Student: Which surface of the target does this nanobody cover?

Tutor: The target is Cas2, a CRISPR-associated endoribonuclease from Aquificota. The binder covers an arginine-rich helix, the neighboring strands and nearby loops. All structures and changes in binding here are computed, and none is measured.

Student: Here is the target: MKYVVAYDISETPVRVKVSRLLSRYGFRIQLSVFYLPDISEAEVDALYRNIKKLVNPRTDRVFFYPIQQVDIFEGYPFESPEVLLL

And the starting binder: QVQLQESGGGLVQAGGSLRLSCAASGTTFDIEQMGWYRQAPGKERELVAGIAGLKVALYADSVKGRFTISRDNAKNTVYLQMNSLKPEDTAVYYCAVSALSRGGDDYVYDYWGQGTQVTVSS

The predicted pose of the binder on its target:
């Protein structure tokens, strides 16, 4: 099964812990987005439960998107730090 | 800072095999994912294979079934086993890693090796 997991987590220590869990099963494709190219339903279920224990539902958002494929694989790994022009 | 050293390139006949190695050193970072890119003359650099965790791998369609990526986390080393090599596999192969800072921030830094030449003769 293929998933994209995107998150918006307020506390940096929690955000780092979540990214470490996700990096066991997939690739960081954007700063807060992981592509999980080959994960079982049981693994997704366990991953969801472990992340749920770490996050604060009042401030944090984590979404698991089942997908068919990722067609663009440009920028892995990052060639330079991302620059935010806001 | 992370430094990368590729090895294992060279000249091989079509149908032959090579194994590339890339060792990462100087780690004050958590290495999240490692991979191999290649660039042939006159072409853009392309992803060949990537690995996350111990065994989660991705391959370019052109190498799927012929190449195998693996890593040894104890040695911070990634390998690319290249079988059934074709002349179109001729390129400079670059090791690349993405590393997460351990300093309490969540910066991700990219590091590149110097490249190793692979030449496949027909």
């Amino acid at each position: 099964m293929k998933y994209v997991v995107a998150y918006d987590i307020s506390e940096t220590p929690v955000r780092v812990k979540v990214s470490r869990l996700l990096s066991r099963y997939g690739f960081r494709i954007q700063l807060s987005v992981f592509y999980l190219p080959d994960i079982s339903e049981a693994e997704v279920d366990a991953l969801y439960r472990n992340i749920k224990k770490l996050v604060n539902p009042r401030t944090d958002r984590v979404f698991f998107y089942p997908i068919q494929q990722v067609d663009i694989f440009e920028g892995y790994p990052f060639e330079s730090p991302e620059v935010l022009l806001l | 800072q992370v430094q990368l050293q590729e090895s294992g390139g060279g000249l091989v006949q079509a149908g032959g095999s090579l194994r590339l190695s890339c060792a990462a050193s100087g780690t004050t970072f958590d290495i999240e994912q490692m991979g191999w890119y290649r660039q042939a003359p006159g072409k853009e650099r392309e992803l060949v294979a990537g690995i996350a965790g111990l065994k989660v791998a991705l391959y370019a369609d052109s190498v799927k079934g012929r190449f195998t990526i693996s890593r040894d986390n104890a040695k911070n080393t990634v390998y690319l086993q290249m079988n059934s090599l074709k002349p179109e596999d001729t390129a400079v192969y670059y090791c690349a890693v993405s590393a997460l800072s351990r300093g309490g921030d969540d910066y991700v830094y990219d590091y590149w090796g110097q490249g190793t030449q692979v030449t496949v003769s027909s």

How do they meet?

Tutor: We number each chain sequentially, without an antibody scheme. Binder Asp30, Glu32 and Asp106 form salt bridges with target Arg20, Arg28 and Arg15, respectively, while CDR2 lies over target Ser23 to Phe27. Each round mutates the template, the best binder so far.

Student: What does p.Ala96Val do? This CDR3 alanine has no lasting target contact.

Tutor: Predicted binding is about the same. Valine makes none either, although the pose shifts and binder Ser98 meets target Phe78. The template stays.

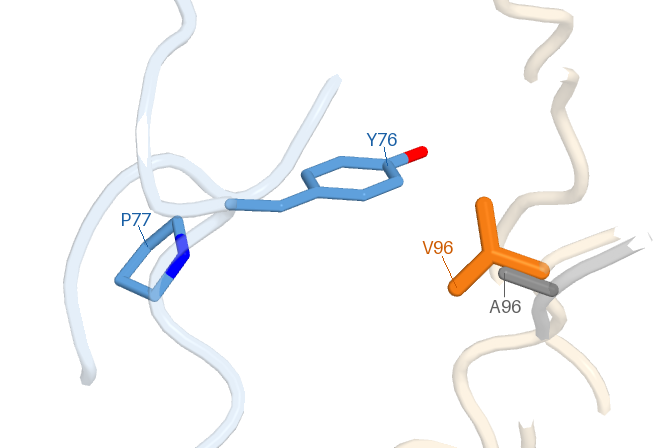
The site of p.Ala96Val near target Tyr76 and Pro77, with the old side chain gray, the new one orange and target residues blue. In every panel, a dashed line is a polar contact in that particular model; some don't hold up in repeat predictions, and the text doesn't count them.

Student: And p.Ala57Tyr/p.Leu58Asp in CDR2? Ala57 grazes target Phe27, and Leu58 rests against target Phe27, Tyr35 and Pro37.

Tutor: The pair is predicted to destabilize the complex severely, and no reliable pose emerges. A charge on that hydrophobic patch may be costly, but the bulky tyrosine could also be responsible.

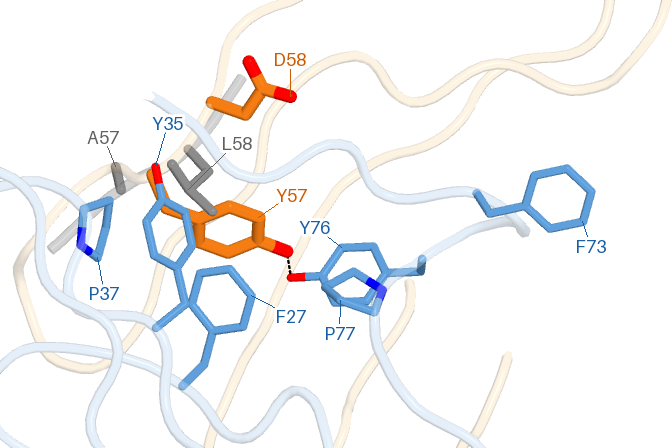
The sites of p.Ala57Tyr/p.Leu58Asp, with target Phe27, Tyr35 and Pro37.

Student: What about p.Leu58Glu/p.Asp106Asn, changing that leucine and the CDR3 partner of target Arg15?

Tutor: It is computed to be unfavorable. Glu58 keeps target Phe27 and Pro37 but loses Tyr35, and neutral Asn106 only brushes Arg15. Poorer packing or the missing salt bridge could explain it.

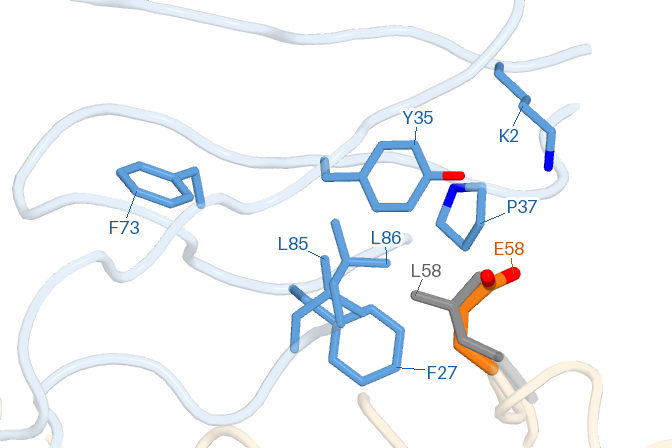
The p.Leu58Glu site, with target Phe27, Tyr35 and Pro37.

Student: Then p.Ala96Gly/p.Asp110Asn? Of these CDR3 residues, only Asp110 touches the target, at Pro77.

Tutor: The prediction hardly moves. Neither new residue holds a contact, so touching Pro77 seems dispensable.

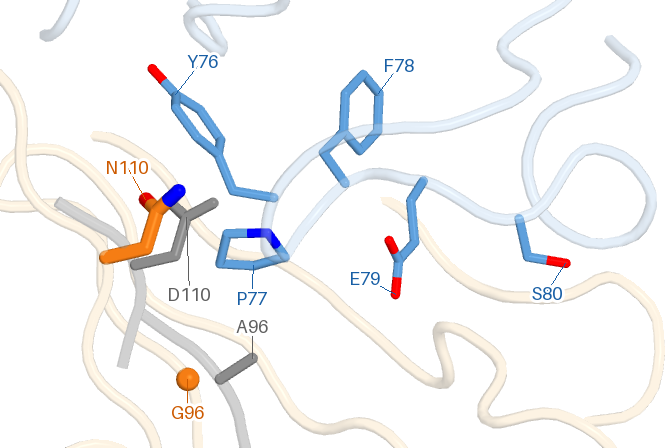
The sites of p.Ala96Gly/p.Asp110Asn, with target Tyr76 through Ser80.

Student: How does p.Gly35Leu/p.Gly50Ser fare? Gly35 in CDR1 has no steady partner, and Gly50 in CDR2 skims target Phe27.

Tutor: It comes out behind in the prediction. Ser50 packs against Phe27, while Leu35 finds no partner. The pose shifts, and binder Gln33 loses its hydrogen bond to the target Arg28 backbone, which may contribute.

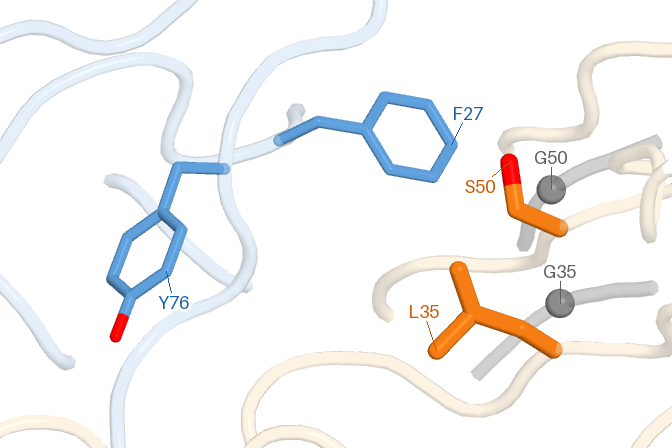
The sites of p.Gly35Leu/p.Gly50Ser, with target Phe27 and Tyr76.

Student: What of p.Glu32Asp, at the CDR1 salt bridge to target Arg28?

Tutor: That is a predicted loss. The bridge survives, but the binder moves and its Gly53 loses a backbone hydrogen bond to target Ser23. The shorter acid probably reaches Arg28 at the expense of CDR2's fit.

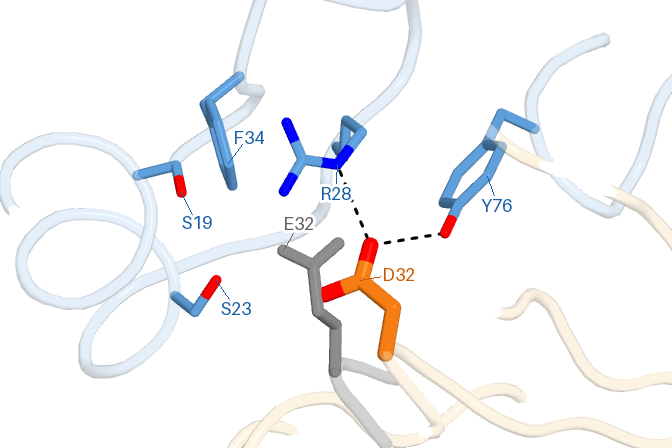
The p.Glu32Asp site, with target Ser23, Arg28 and Phe34.

Student: And p.Glu32Leu, at the same bridge?

Tutor: The predicted loss is large. Leucine leans on target Ser23 and cannot pair with Arg28, which binder Asp110 takes up in a shifted pose. Position 32 seems to need both glutamate's charge and its reach.

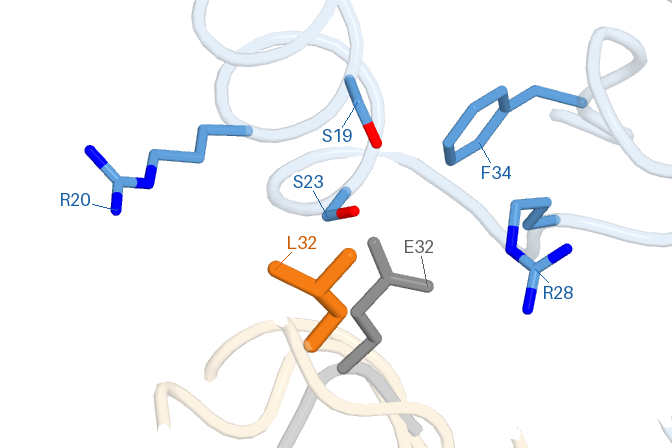
The p.Glu32Leu site, with target Arg20, Ser23 and Arg28.

Student: What does p.Asp110Tyr do to the residue lying against target Pro77?

Tutor: It is computed to be about neutral. Tyrosine settles on target Glu82 and Leu84 as the pose adjusts, apparently an even trade.

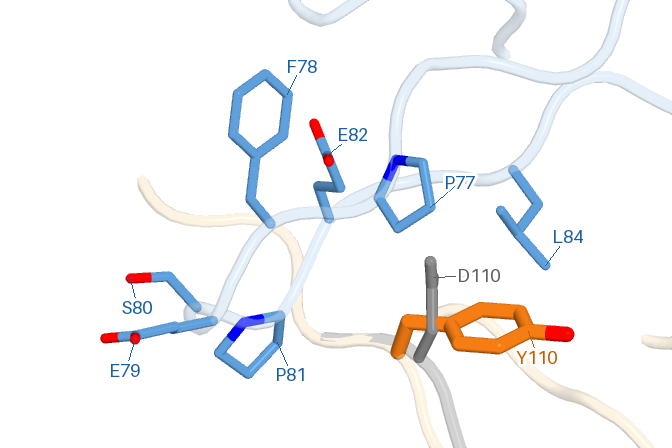
The p.Asp110Tyr site, with target Pro77, Glu82 and Leu84.

Student: And p.Gly35Tyr, where glycine has no steady contact?

Tutor: It comes out level in the prediction. The ring packs against target Phe27, but the shifted pose brings binder Arg102 near target Arg20. Repulsion may offset the added packing.

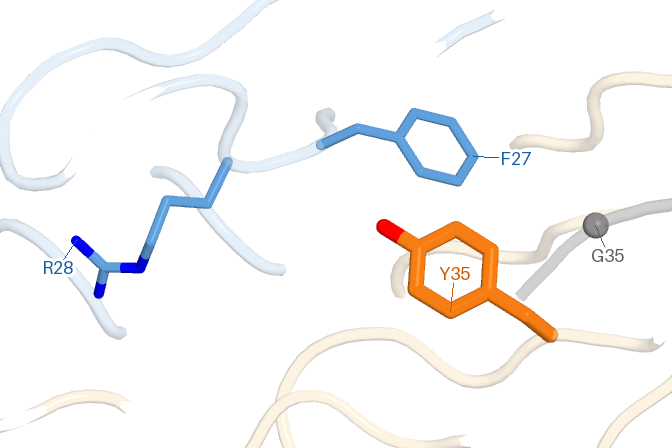
The p.Gly35Tyr site, with target Phe27 and Arg28.

Student: What about p.Ala52Ser/p.Gly53Thr in CDR2? Ala52 sits on target Gly26 and Phe27, and Gly53 bonds backbone to backbone with Ser23.

Tutor: This is predicted to stabilize the complex and becomes the template. Ser52 hydrogen-bonds to the target Arg24 backbone, and Thr53 adds a bond to that of Ser23. Binder Leu54 also engages Arg24, while Leu58 leaves target Tyr35 and Pro37. Hydroxyls plausibly suit the exposed carbonyls at this helix end, though this round cannot divide the credit.

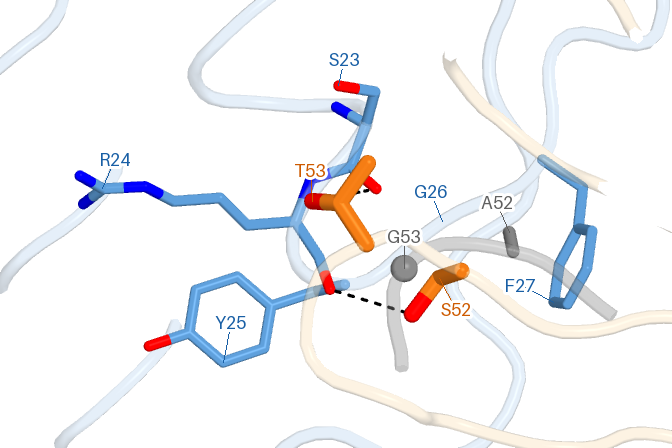
The sites of p.Ala52Ser/p.Gly53Thr, with target Ser23 through Phe27.

Student: Then p.Leu54Gly? That leucine now packs against target Arg24 and Tyr25, with a backbone bond to Arg24.

Tutor: It is a predicted gain, and is carried forward. Glycine keeps the backbone bond, while binder Ser52 meets target Gly26 and Thr53 gains another bond to Ser23. Its flexibility may let the loop sit better.

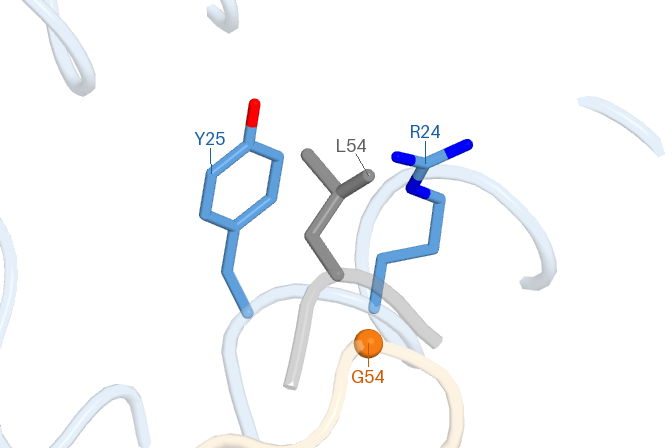
The p.Leu54Gly site, with target Arg24 and Tyr25.

Student: What happens with p.Ser52Ala? Serine bonds to the target Arg24 backbone and touches Gly26.

Tutor: The reversal is computed to be unfavorable. Alanine packs against target Gly26 and Phe27 but cannot make that bond, and binder Thr53 loses bonds too. The serine hydroxyl appears to organize the network.

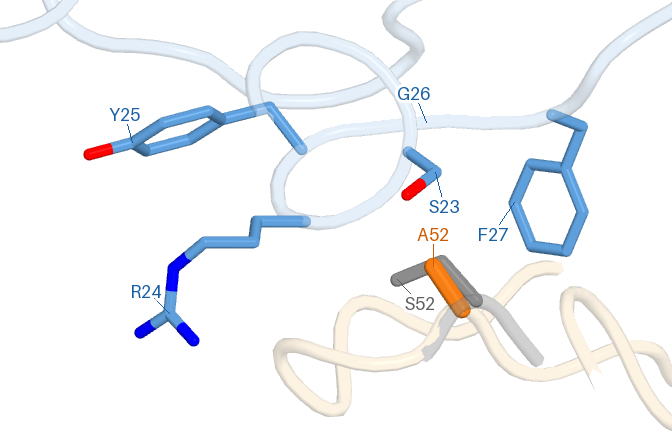
The p.Ser52Ala site, with target Ser23 through Phe27.

Student: And p.Gly103Met, where CDR3 skims target Thr12 and Val16?

Tutor: Predicted binding is essentially unchanged. Methionine finds no partner, and binder Asp105 loses a salt bridge to target Arg15. The contacts don't explain why that costs so little.

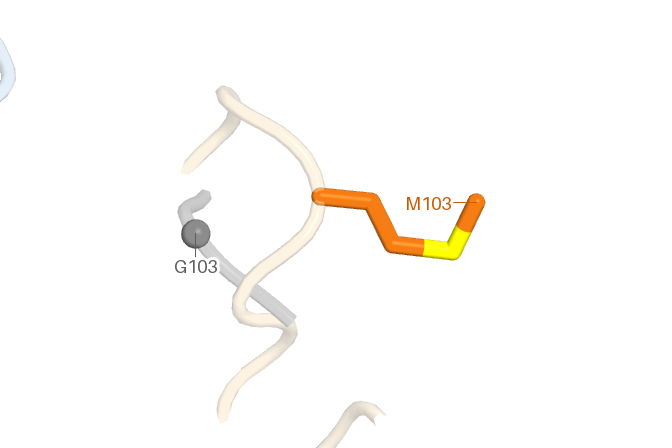
The p.Gly103Met site, with no target residue near enough to draw.

Student: How about p.Ile51Leu/p.Leu58Val in CDR2? Ile51 grazes target Phe27, and Leu58 packs against it.

Tutor: It falls far behind in the prediction. Leu51 still grazes Phe27, and Val58 touches both Phe27 and target Pro37. However, binder Ser52 loses its bond to target Arg24, and Gly54 replaces Thr53 as Ser23's backbone partner. Either mutation might push the loop out of register.

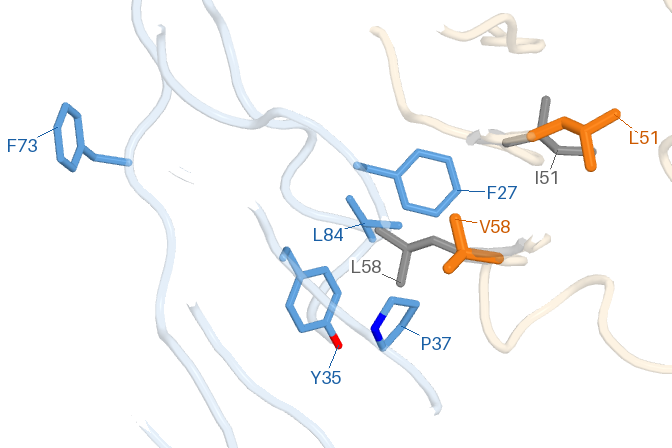
The sites of p.Ile51Leu/p.Leu58Val, with target Phe27, Tyr35 and Pro37.

Student: And p.Gly54Met/p.Tyr107Asn? Gly54 bonds to the target Arg24 backbone, while Tyr107 in CDR3 has no steady contact.

Tutor: Together they are predicted to destabilize the complex. Met54 keeps the bond and packs against Arg24, but binder Thr53 loses bonds. That fits a preference for glycine, although Asn107, also without a partner, may contribute.

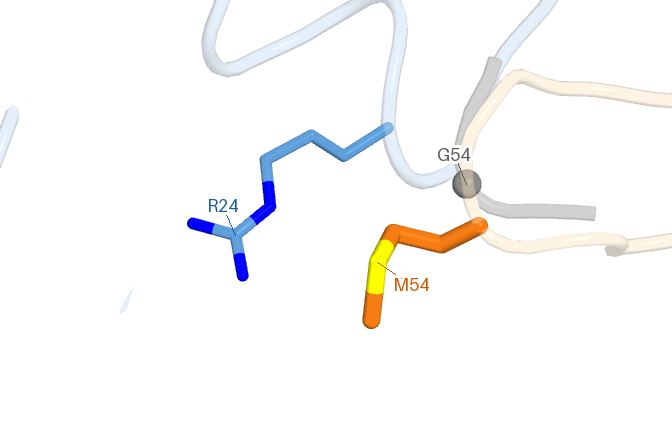
The p.Gly54Met site, with target Arg24.

Student: What does p.Leu100Arg do? This CDR3 leucine only brushes target Arg28.

Tutor: There is no clear predicted change. Arginine packs against target Val16 but sits near the like charge of Arg28, so the effects may cancel.

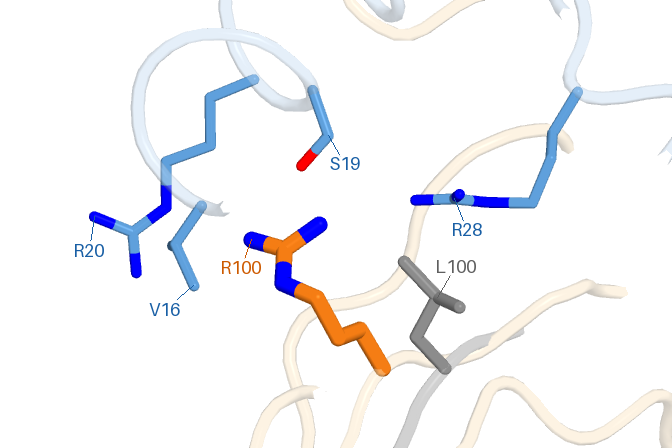
The p.Leu100Arg site, with target Val16, Arg20 and Arg28.

Student: And p.Ile51Pro/p.Tyr111Gln? Ile51 grazes target Phe27, and Tyr111 in CDR3 has no lasting contact.

Tutor: The pair is computed to be strongly unfavorable, with no dependable pose. Proline could distort the strand leading into the CDR2 loop, but its effect is not isolated.

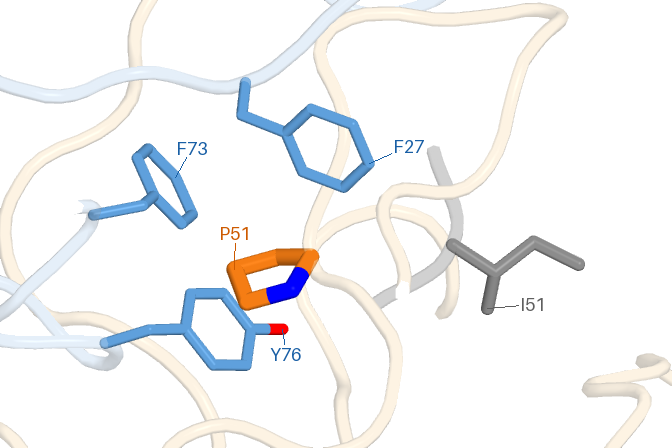
The p.Ile51Pro variant laid onto the template's pose, with target Phe27, Phe73 and Tyr76.

Student: What about p.Ala96Pro/p.Gly104Gln in CDR3? Ala96 has no steady partner, and Gly104 skims target Val16.

Tutor: The prediction stays about even. Pro96 remains out of contact and Gln104 only skims Val16, so both sites seem tolerant.

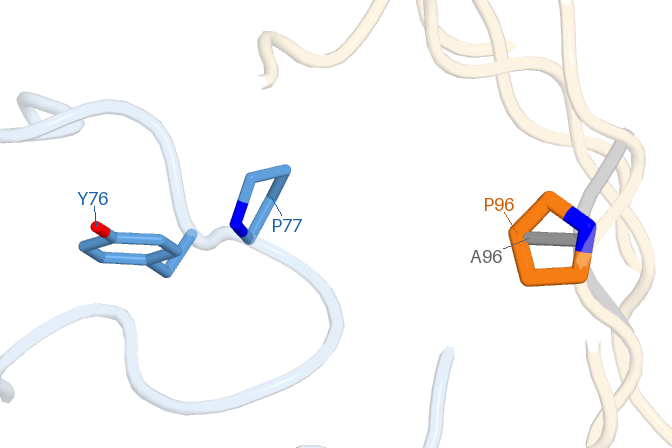
The p.Ala96Pro site, with target Tyr76 and Pro77.

Student: Which design is best overall?

Tutor: The one carrying p.Ala52Ser/p.Gly53Thr/p.Leu54Gly comes out far ahead of the start in the prediction, with a confidently modelled interface.

Its sequence is: QVQLQESGGGLVQAGGSLRLSCAASGTTFDIEQMGWYRQAPGKERELVAGISTGKVALYADSVKGRFTISRDNAKNTVYLQMNSLKPEDTAVYYCAVSALSRGGDDYVYDYWGQGTQVTVSS

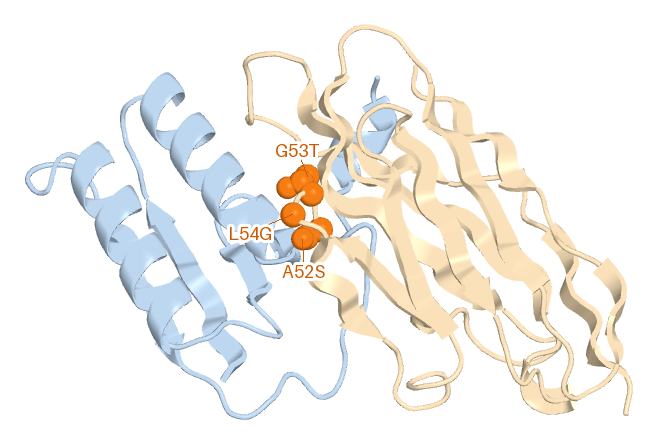
The whole final complex, with the target pale blue, the binder pale orange and side chains that differ from the start as orange spheres.

Student: So what does this target want from a binder?

Tutor: The predictions favor a CDR2 that hydrogen-bonds to target Ser23 and Arg24, using small hydroxyl side chains at binder positions 52 and 53 and glycine at 54. They favor glutamate at 32 to reach target Arg28, with binder Gln33 bonding to that arginine's backbone. Binder Asp30 and Asp105 pair with target Arg20 and Arg15, and hydrophobic Val56 and Leu58 cover target Tyr25, Pro37 and Phe27, though none of these four is tested alone.

They disfavor shortening or neutralizing binder Glu32, removing the Ser52 hydroxyl and putting bulk at 54. Replacing Ile51 or Leu58 also looks risky, although that evidence comes only from paired mutations.